# Mutating a minibinder against synaptosomal-associated protein

The target is synaptosomal-associated protein from Euteleostomi.

Target sequence: MAELSPDEIQLRAHQVTDESLESTRRILGLAIESQDTGIKTLTMLDEQGEQLTRIEEGMDQINKDMREAEKNLTELNKCCGLCVCPCNRTKNFETSRAYKTTWGDGIENDRVVSKQPGRVANNLQQNSGGTTSGGYIKRITNDDREDEMEENLNQVGNILGNLKNMAVEMGNTIDTQNQQIDQINIKAETNKDRIEQANVKAKKLIEN

Starting binder sequence: QSERERIVRRAERVLDRLERRGVEVSPEAYRLFLALDEFAQSGRADPDTVEELFDYLVEFFEAADRVRRARQ

In silico complex, binder last:
Amino acid sequence: MAELSPDEIQLRAHQVTDESLESTRRILGLAIESQDTGIKTLTMLDEQGEQLTRIEEGMDQINKDMREAEKNLTELNKCCGLCVCPCNRTKNFETSRAYKTTWGDGIENDRVVSKQPGRVANNLQQNSGGTTSGGYIKRITNDDREDEMEENLNQVGNILGNLKNMAVEMGNTIDTQNQQIDQINIKAETNKDRIEQANVKAKKLIEN
Amino acid sequence: QSERERIVRRAERVLDRLERRGVEVSPEAYRLFLALDEFAQSGRADPDTVEELFDYLVEFFEAADRVRRARQ
């Protein structure tokens, strides 16, 4: 069991400080990589949200066009004088629960006010709330190396806060998009049924 | 020493929770966790302030787990 001389203790302190500095550099590098991955994912989610919005706009246009077609077919039936309760057999799609949960009762020209599918989080340097000024390490050499260690860990703290905020935003965006997908599916089914009914009605008029 | 043990136990609890939930952590995030845990065990970390970094990391993993569940 050899006692370390003052020189050996000093040398060991510098070795430990160098090893720890490299450890903090690696930690920071890994945090930056994770942040870059999160930013790319949020960008992809925003692009997917724009596609969903275009699809839903298409469903809204079909619904509007079918409402017009139904009006025209109804007017033709009135002119025919043969409209003895055929209109009563026509399903009123706008009183259905599916219609009310999507386009809403009585709102013709308004799209259902929906939150936009997630925002692109373009390099949001969010919260500095995770920043602590110094104090992450127990100082041994008290020099520029240990100053860098503190700075590296401060940056890691900021990045971890950003990662948490990005994950929360991803979750909110996915929830919004899932609700939008549900709306699109209900609207698509309603549109399909309206188109099928209108085709049947139009065939009857053509046969006459 | 007990402070180091507290940090180690927290890291183990996070890993156990993630494993039980089947959360898939990116390789980069997992390496970050391991690197931070290694630094925390080194004796150079101030345990109270380094635990703040683990708190943020735990919040990130929990938020990411909520994202995974929302996609199901």

All structures and binding effects described here are computed predictions rather than measurements.

## E38Y, F39W and R66E

What happens when the starting binder, the first baseline, takes E38Y and F39W in helix 3 and R66E in helix 4?

Prediction: Predicted affinity falls sharply. In the baseline, binder E38 forms a salt bridge with target R26, F39 nestles among target T24, I27, I137, M149 and L153, and R66 grazes target V168. The mutant cannot be placed reliably, so its contacts cannot identify the cause.

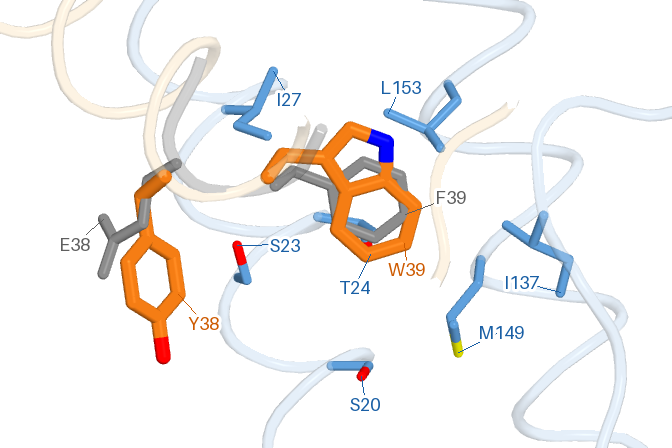
Binder F39W and E38Y near target T24, I27, M149 and L153, with old side chains gray, new ones orange and target residues blue. Here and below, any dashes link polar atoms that lie close in one sampled model; the text counts only contacts that most of the models share.

## D46N

Does removing a charge from a binder loop with D46N matter?

Prediction: D46N is predicted to be advantageous, and joins the baseline. Asparagine keeps the backbone hydrogen bond with target Y136 and adds a bond to the backbone of target G135. Its amide can donate a hydrogen bond where aspartate cannot, which may explain the gain.

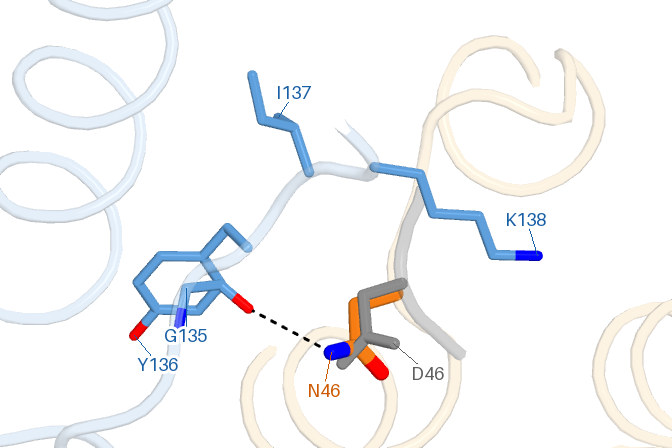
Binder D46N beside target G135, Y136, I137 and K138.

## T49I

How does T49I, in binder helix 4, compare with the baseline?

Prediction: Predicted affinity falls steeply, so T49 stays. Threonine touches target G135 and Y136 and hydrogen-bonds to the G135 backbone, whereas isoleucine retains only the Y136 contact. The missing hydroxyl and added bulk probably suit this target loop poorly.

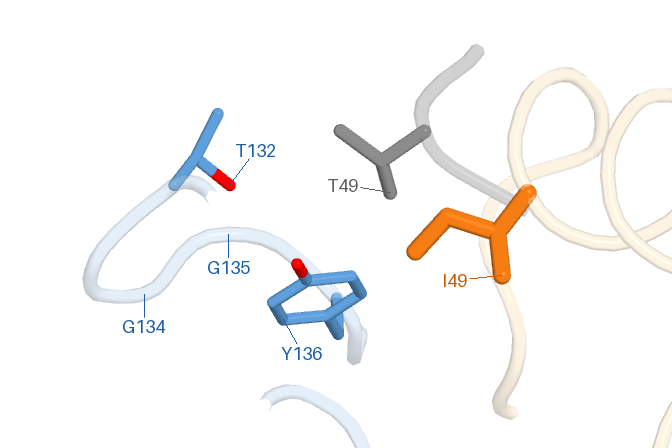
Binder T49I beside target T132, G135 and Y136.

## E28V and R71L

What follows from exchanging two binder charges for hydrophobic groups, with E28V in helix 3 and R71L in helix 4?

Prediction: The pair is predicted to be damaging and is set aside. Binder E28 has no steady partner, while valine meets target E33 and S34. Binder R71 rests on target I174, while leucine only brushes target M44 and Q48. Looser packing there may contribute, but neither mutation is tested alone.

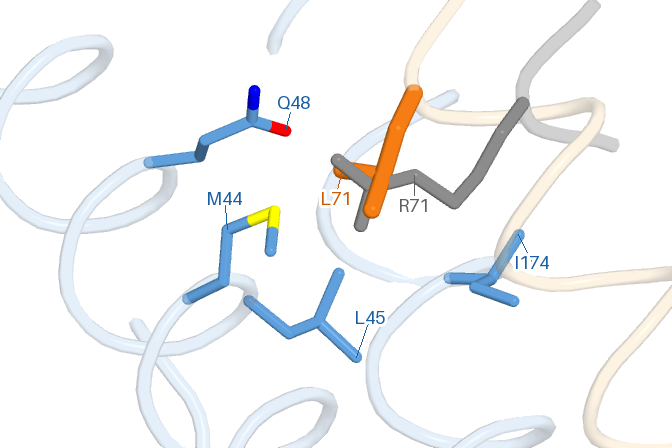
Binder R71L with target M44, L45, Q48 and I174.

## E59I

What does E59I do in binder helix 4?

Prediction: It is predicted to be tolerated, with affinity about level, and the baseline keeps E59. Glutamate skims target K164, and isoleucine lies more fully against it. Elsewhere, contacts are gained, but binder R71 leaves target I174. These changes may offset one another.

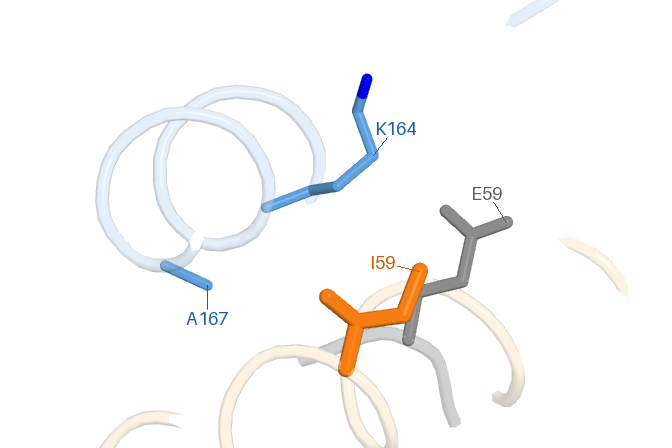
Binder E59I near target K164 and A167.

## R31F and R44Y

How does the binder respond to aromatic rings from R31F in helix 3 and R44Y in the loop?

Prediction: Predicted affinity falls, and both arginines remain. Either residue at binder position 31 contacts target L30. Binder Y44 touches more of the target and hydrogen-bonds to target E146, but lacks arginine's salt bridge to E146 and its additional bond to the target K138 backbone. Those polar links may outweigh broader packing, although R31F could share responsibility.

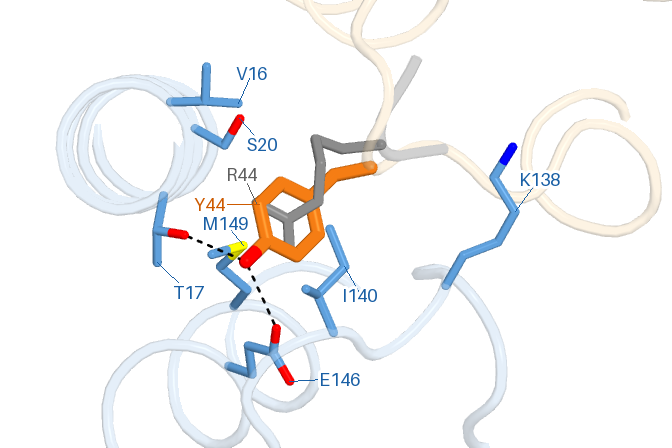
Binder R44Y among target T17, K138, I140 and E146.

## N46Y

What is the effect of enlarging a binder loop residue through N46Y?

Prediction: The mutation is predicted to be severely damaging, so N46 is retained. Tyrosine spreads along target G135 to K138 and keeps the backbone pairing with Y136, but binder positions 46 and 49 both lose their hydrogen bonds to target G135. The ring seems to disturb the local fit.

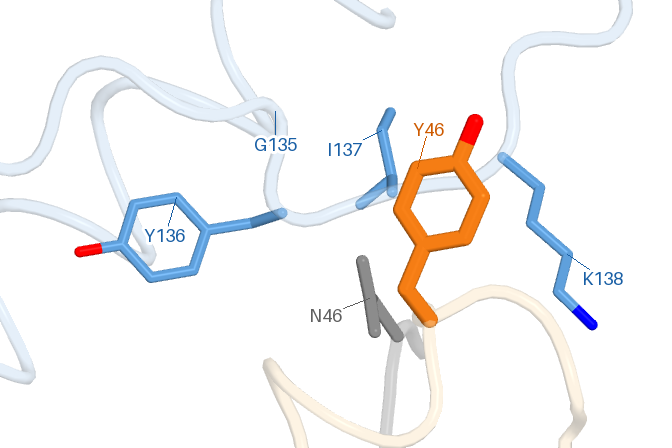
Binder N46Y alongside target G135, Y136, I137 and K138.

## F39L, Y56I and E59F

What if the binder combines F39L in helix 3 with Y56I and E59F in helix 4?

Prediction: Predicted affinity falls far below the baseline, which stands. Before mutation, binder F39 covers the hydrophobic patch around target I27 and L153, Y56 meets target L160, and E59 lightly touches target K164. No dependable placement emerges afterward, leaving the loss unexplained.

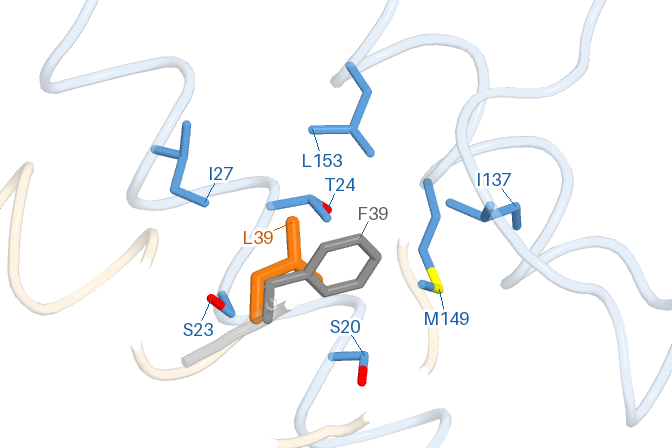
Binder F39L with target T24, I27, M149 and L153.

## E28V and L53W

How does the binder fare when E28V accompanies L53W in helix 4?

Prediction: Predicted affinity rises, and both mutations enter the baseline. Binder L53 touches target Y136 and L160; tryptophan keeps these and reaches target L153, V156 and G157. Binder V28 gains a contact with target E33. The broad indole plausibly fills this hydrophobic surface better, though its contribution is not isolated.

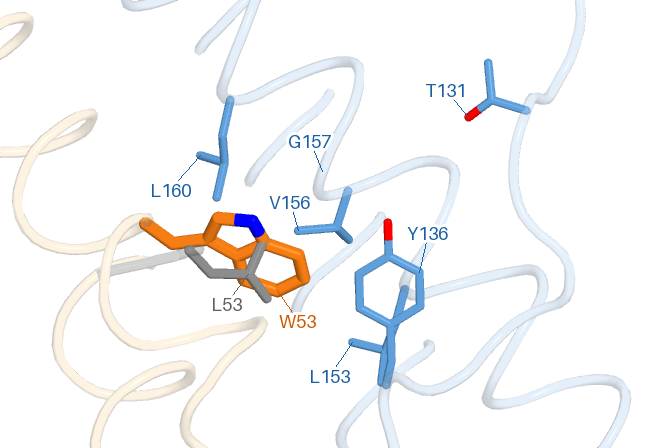
Binder L53W with target Y136, L153, V156, G157 and L160.

## W53L, F60H and A63L

What comes of making W53L, F60H and A63L together along binder helix 4?

Prediction: This design is predicted to be highly damaging and is discarded. Binder position 53 gives up target L153, V156 and G157. Binder H60 keeps target L163 but loses G38, and binder L63 keeps target A167 but loses M170. Packing thins at every mutated site, so the cost may be shared.

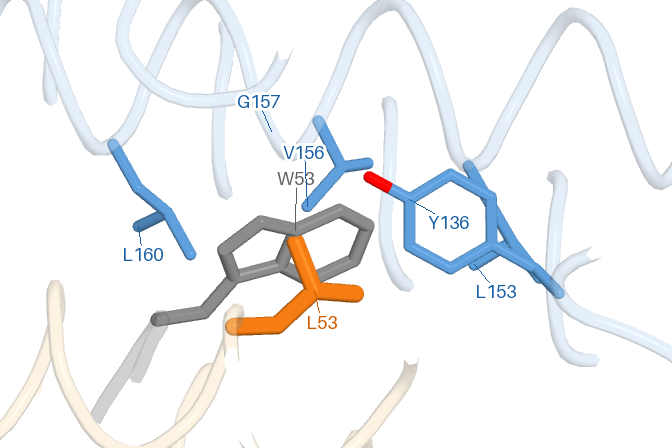
Binder W53L near target Y136, L153, V156 and L160.

## A63Y

What does A63Y do on its own in binder helix 4?

Prediction: Predicted affinity falls greatly, and alanine stays. Binder A63 sits against target A167 and M170, whereas tyrosine contacts A167 and V168. Binder W53, F60 and R66 also lose contacts, suggesting that the ring wedges closely fitted helices apart.

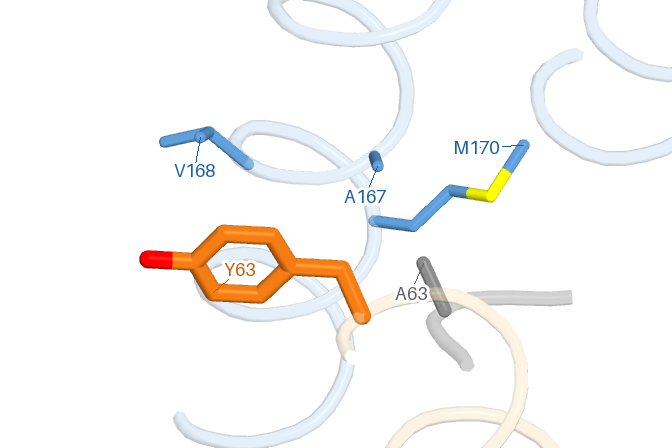
Binder A63Y beside target A167, V168 and M170.

## F39L

How does F39L behave as the binder's only mutation?

Prediction: Predicted affinity is about unchanged, and the baseline keeps F39. Leucine holds target I27 and L153 while releasing T24 and M149, so a smaller hydrophobic group appears sufficient. Binder N46 also loses its hydrogen bond to target G135, suggesting that this bond is dispensable in this baseline.

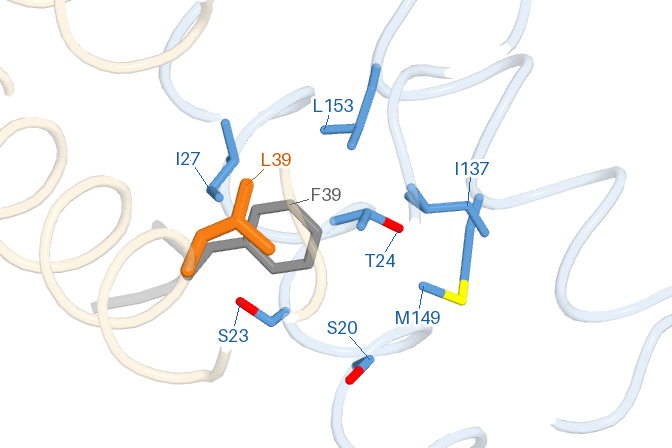
Binder F39L among target T24, I27, M149 and L153.

## V28M, F60A and R71E

Where do V28M in helix 3 and F60A and R71E in helix 4 leave the binder?

Prediction: Together they are predicted to be damaging, and none is kept. Binder M28 touches target E33, as valine does. Binder F60 leans on target G38 and L163, but alanine scarcely reaches L163 and A167. Binder E71 loses arginine's contact with target M44. Reduced packing at position 60, 71 or both is the likely cost.

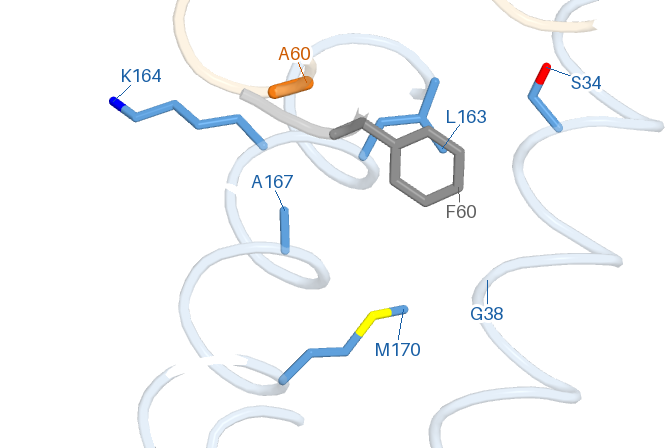
Binder F60A with target G38, L163 and A167.

## W53D and E59F

What results from pairing W53D with E59F in binder helix 4?

Prediction: Predicted affinity falls, leaving the baseline in place. Of tryptophan's partners, binder D53 retains only target L160, while binder F59 extends from target K164 to A167 and V168. A short, charged side chain on a hydrophobic surface probably costs more than the new ring recovers.

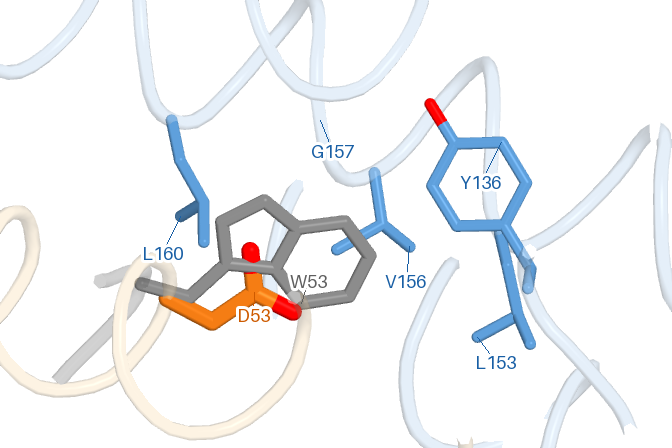
Binder W53D near target Y136, L153, V156 and L160.

## A35E, Y56I and R71L

How do A35E in helix 3 and Y56I and R71L in helix 4 affect the binder?

Prediction: Predicted affinity rises, and this design becomes the baseline. Binder A35 hardly reaches target R26, I27 and L30, whereas glutamate lies against R26 and L30 and forms a salt bridge with R26. Binder I56 keeps target L160 and K164 but loses G161. Binder L71 adds target L45 and Q48 to arginine's M44 contact, fitting more closely than in the earlier design with R71L. Charge pairing and hydrophobic packing may both help, but their shares are unresolved.

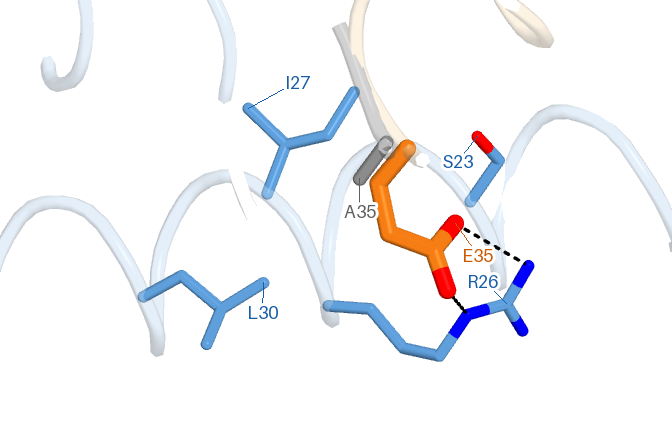
Binder A35E beside target S23, R26, I27 and L30.

## What the predictions favor

The best design overall carries E28V, A35E, D46N, L53W, Y56I and R71L. Its predicted affinity is far above that of the start, and its interface is modelled with confidence.

Final binder sequence: QSERERIVRRAERVLDRLERRGVEVSPVAYRLFLELDEFAQSGRANPDTVEEWFDILVEFFEAADRVRRALQ

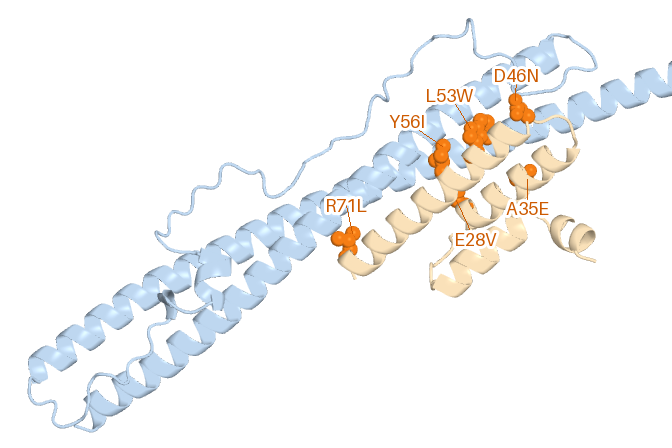
The whole final complex, with the target pale blue, the binder pale orange and side chains that differ from the start as orange spheres.

Along binder helix 4, the predictions favor a hydrophobic face with side chains sized to their sites. Large rings at W53 and F60 meet the target around L153 to L160 and around L163, respectively, while a small A63 fits against target A167 and M170. Aliphatic I56 covers target L160, and V67 and L71 lie near target L45. Support for the choices at binder positions 53, 56, 60 and 71 comes only from combined mutations, and V67 is untested.

On binder helix 3, phenylalanine or leucine at position 39 suits target I27 and L153. An acidic residue at binder position 35 complements target R26, and V28 avoids placing a like charge beside target E33, though neither is tested alone.

In and near the binder loop, the predictions favor polar residues: R44 to pair with target E146 and the K138 backbone, and compact N46 and T49 beside target Y136. They disfavor tyrosine at binder positions 46 and 63 and isoleucine at 49. Less directly, they also argue against replacing R44 with a ring or shrinking W53 or F60. Extra contact alone does not guarantee higher predicted affinity, especially when it displaces a hydrogen bond or loosens the neighbors' fit.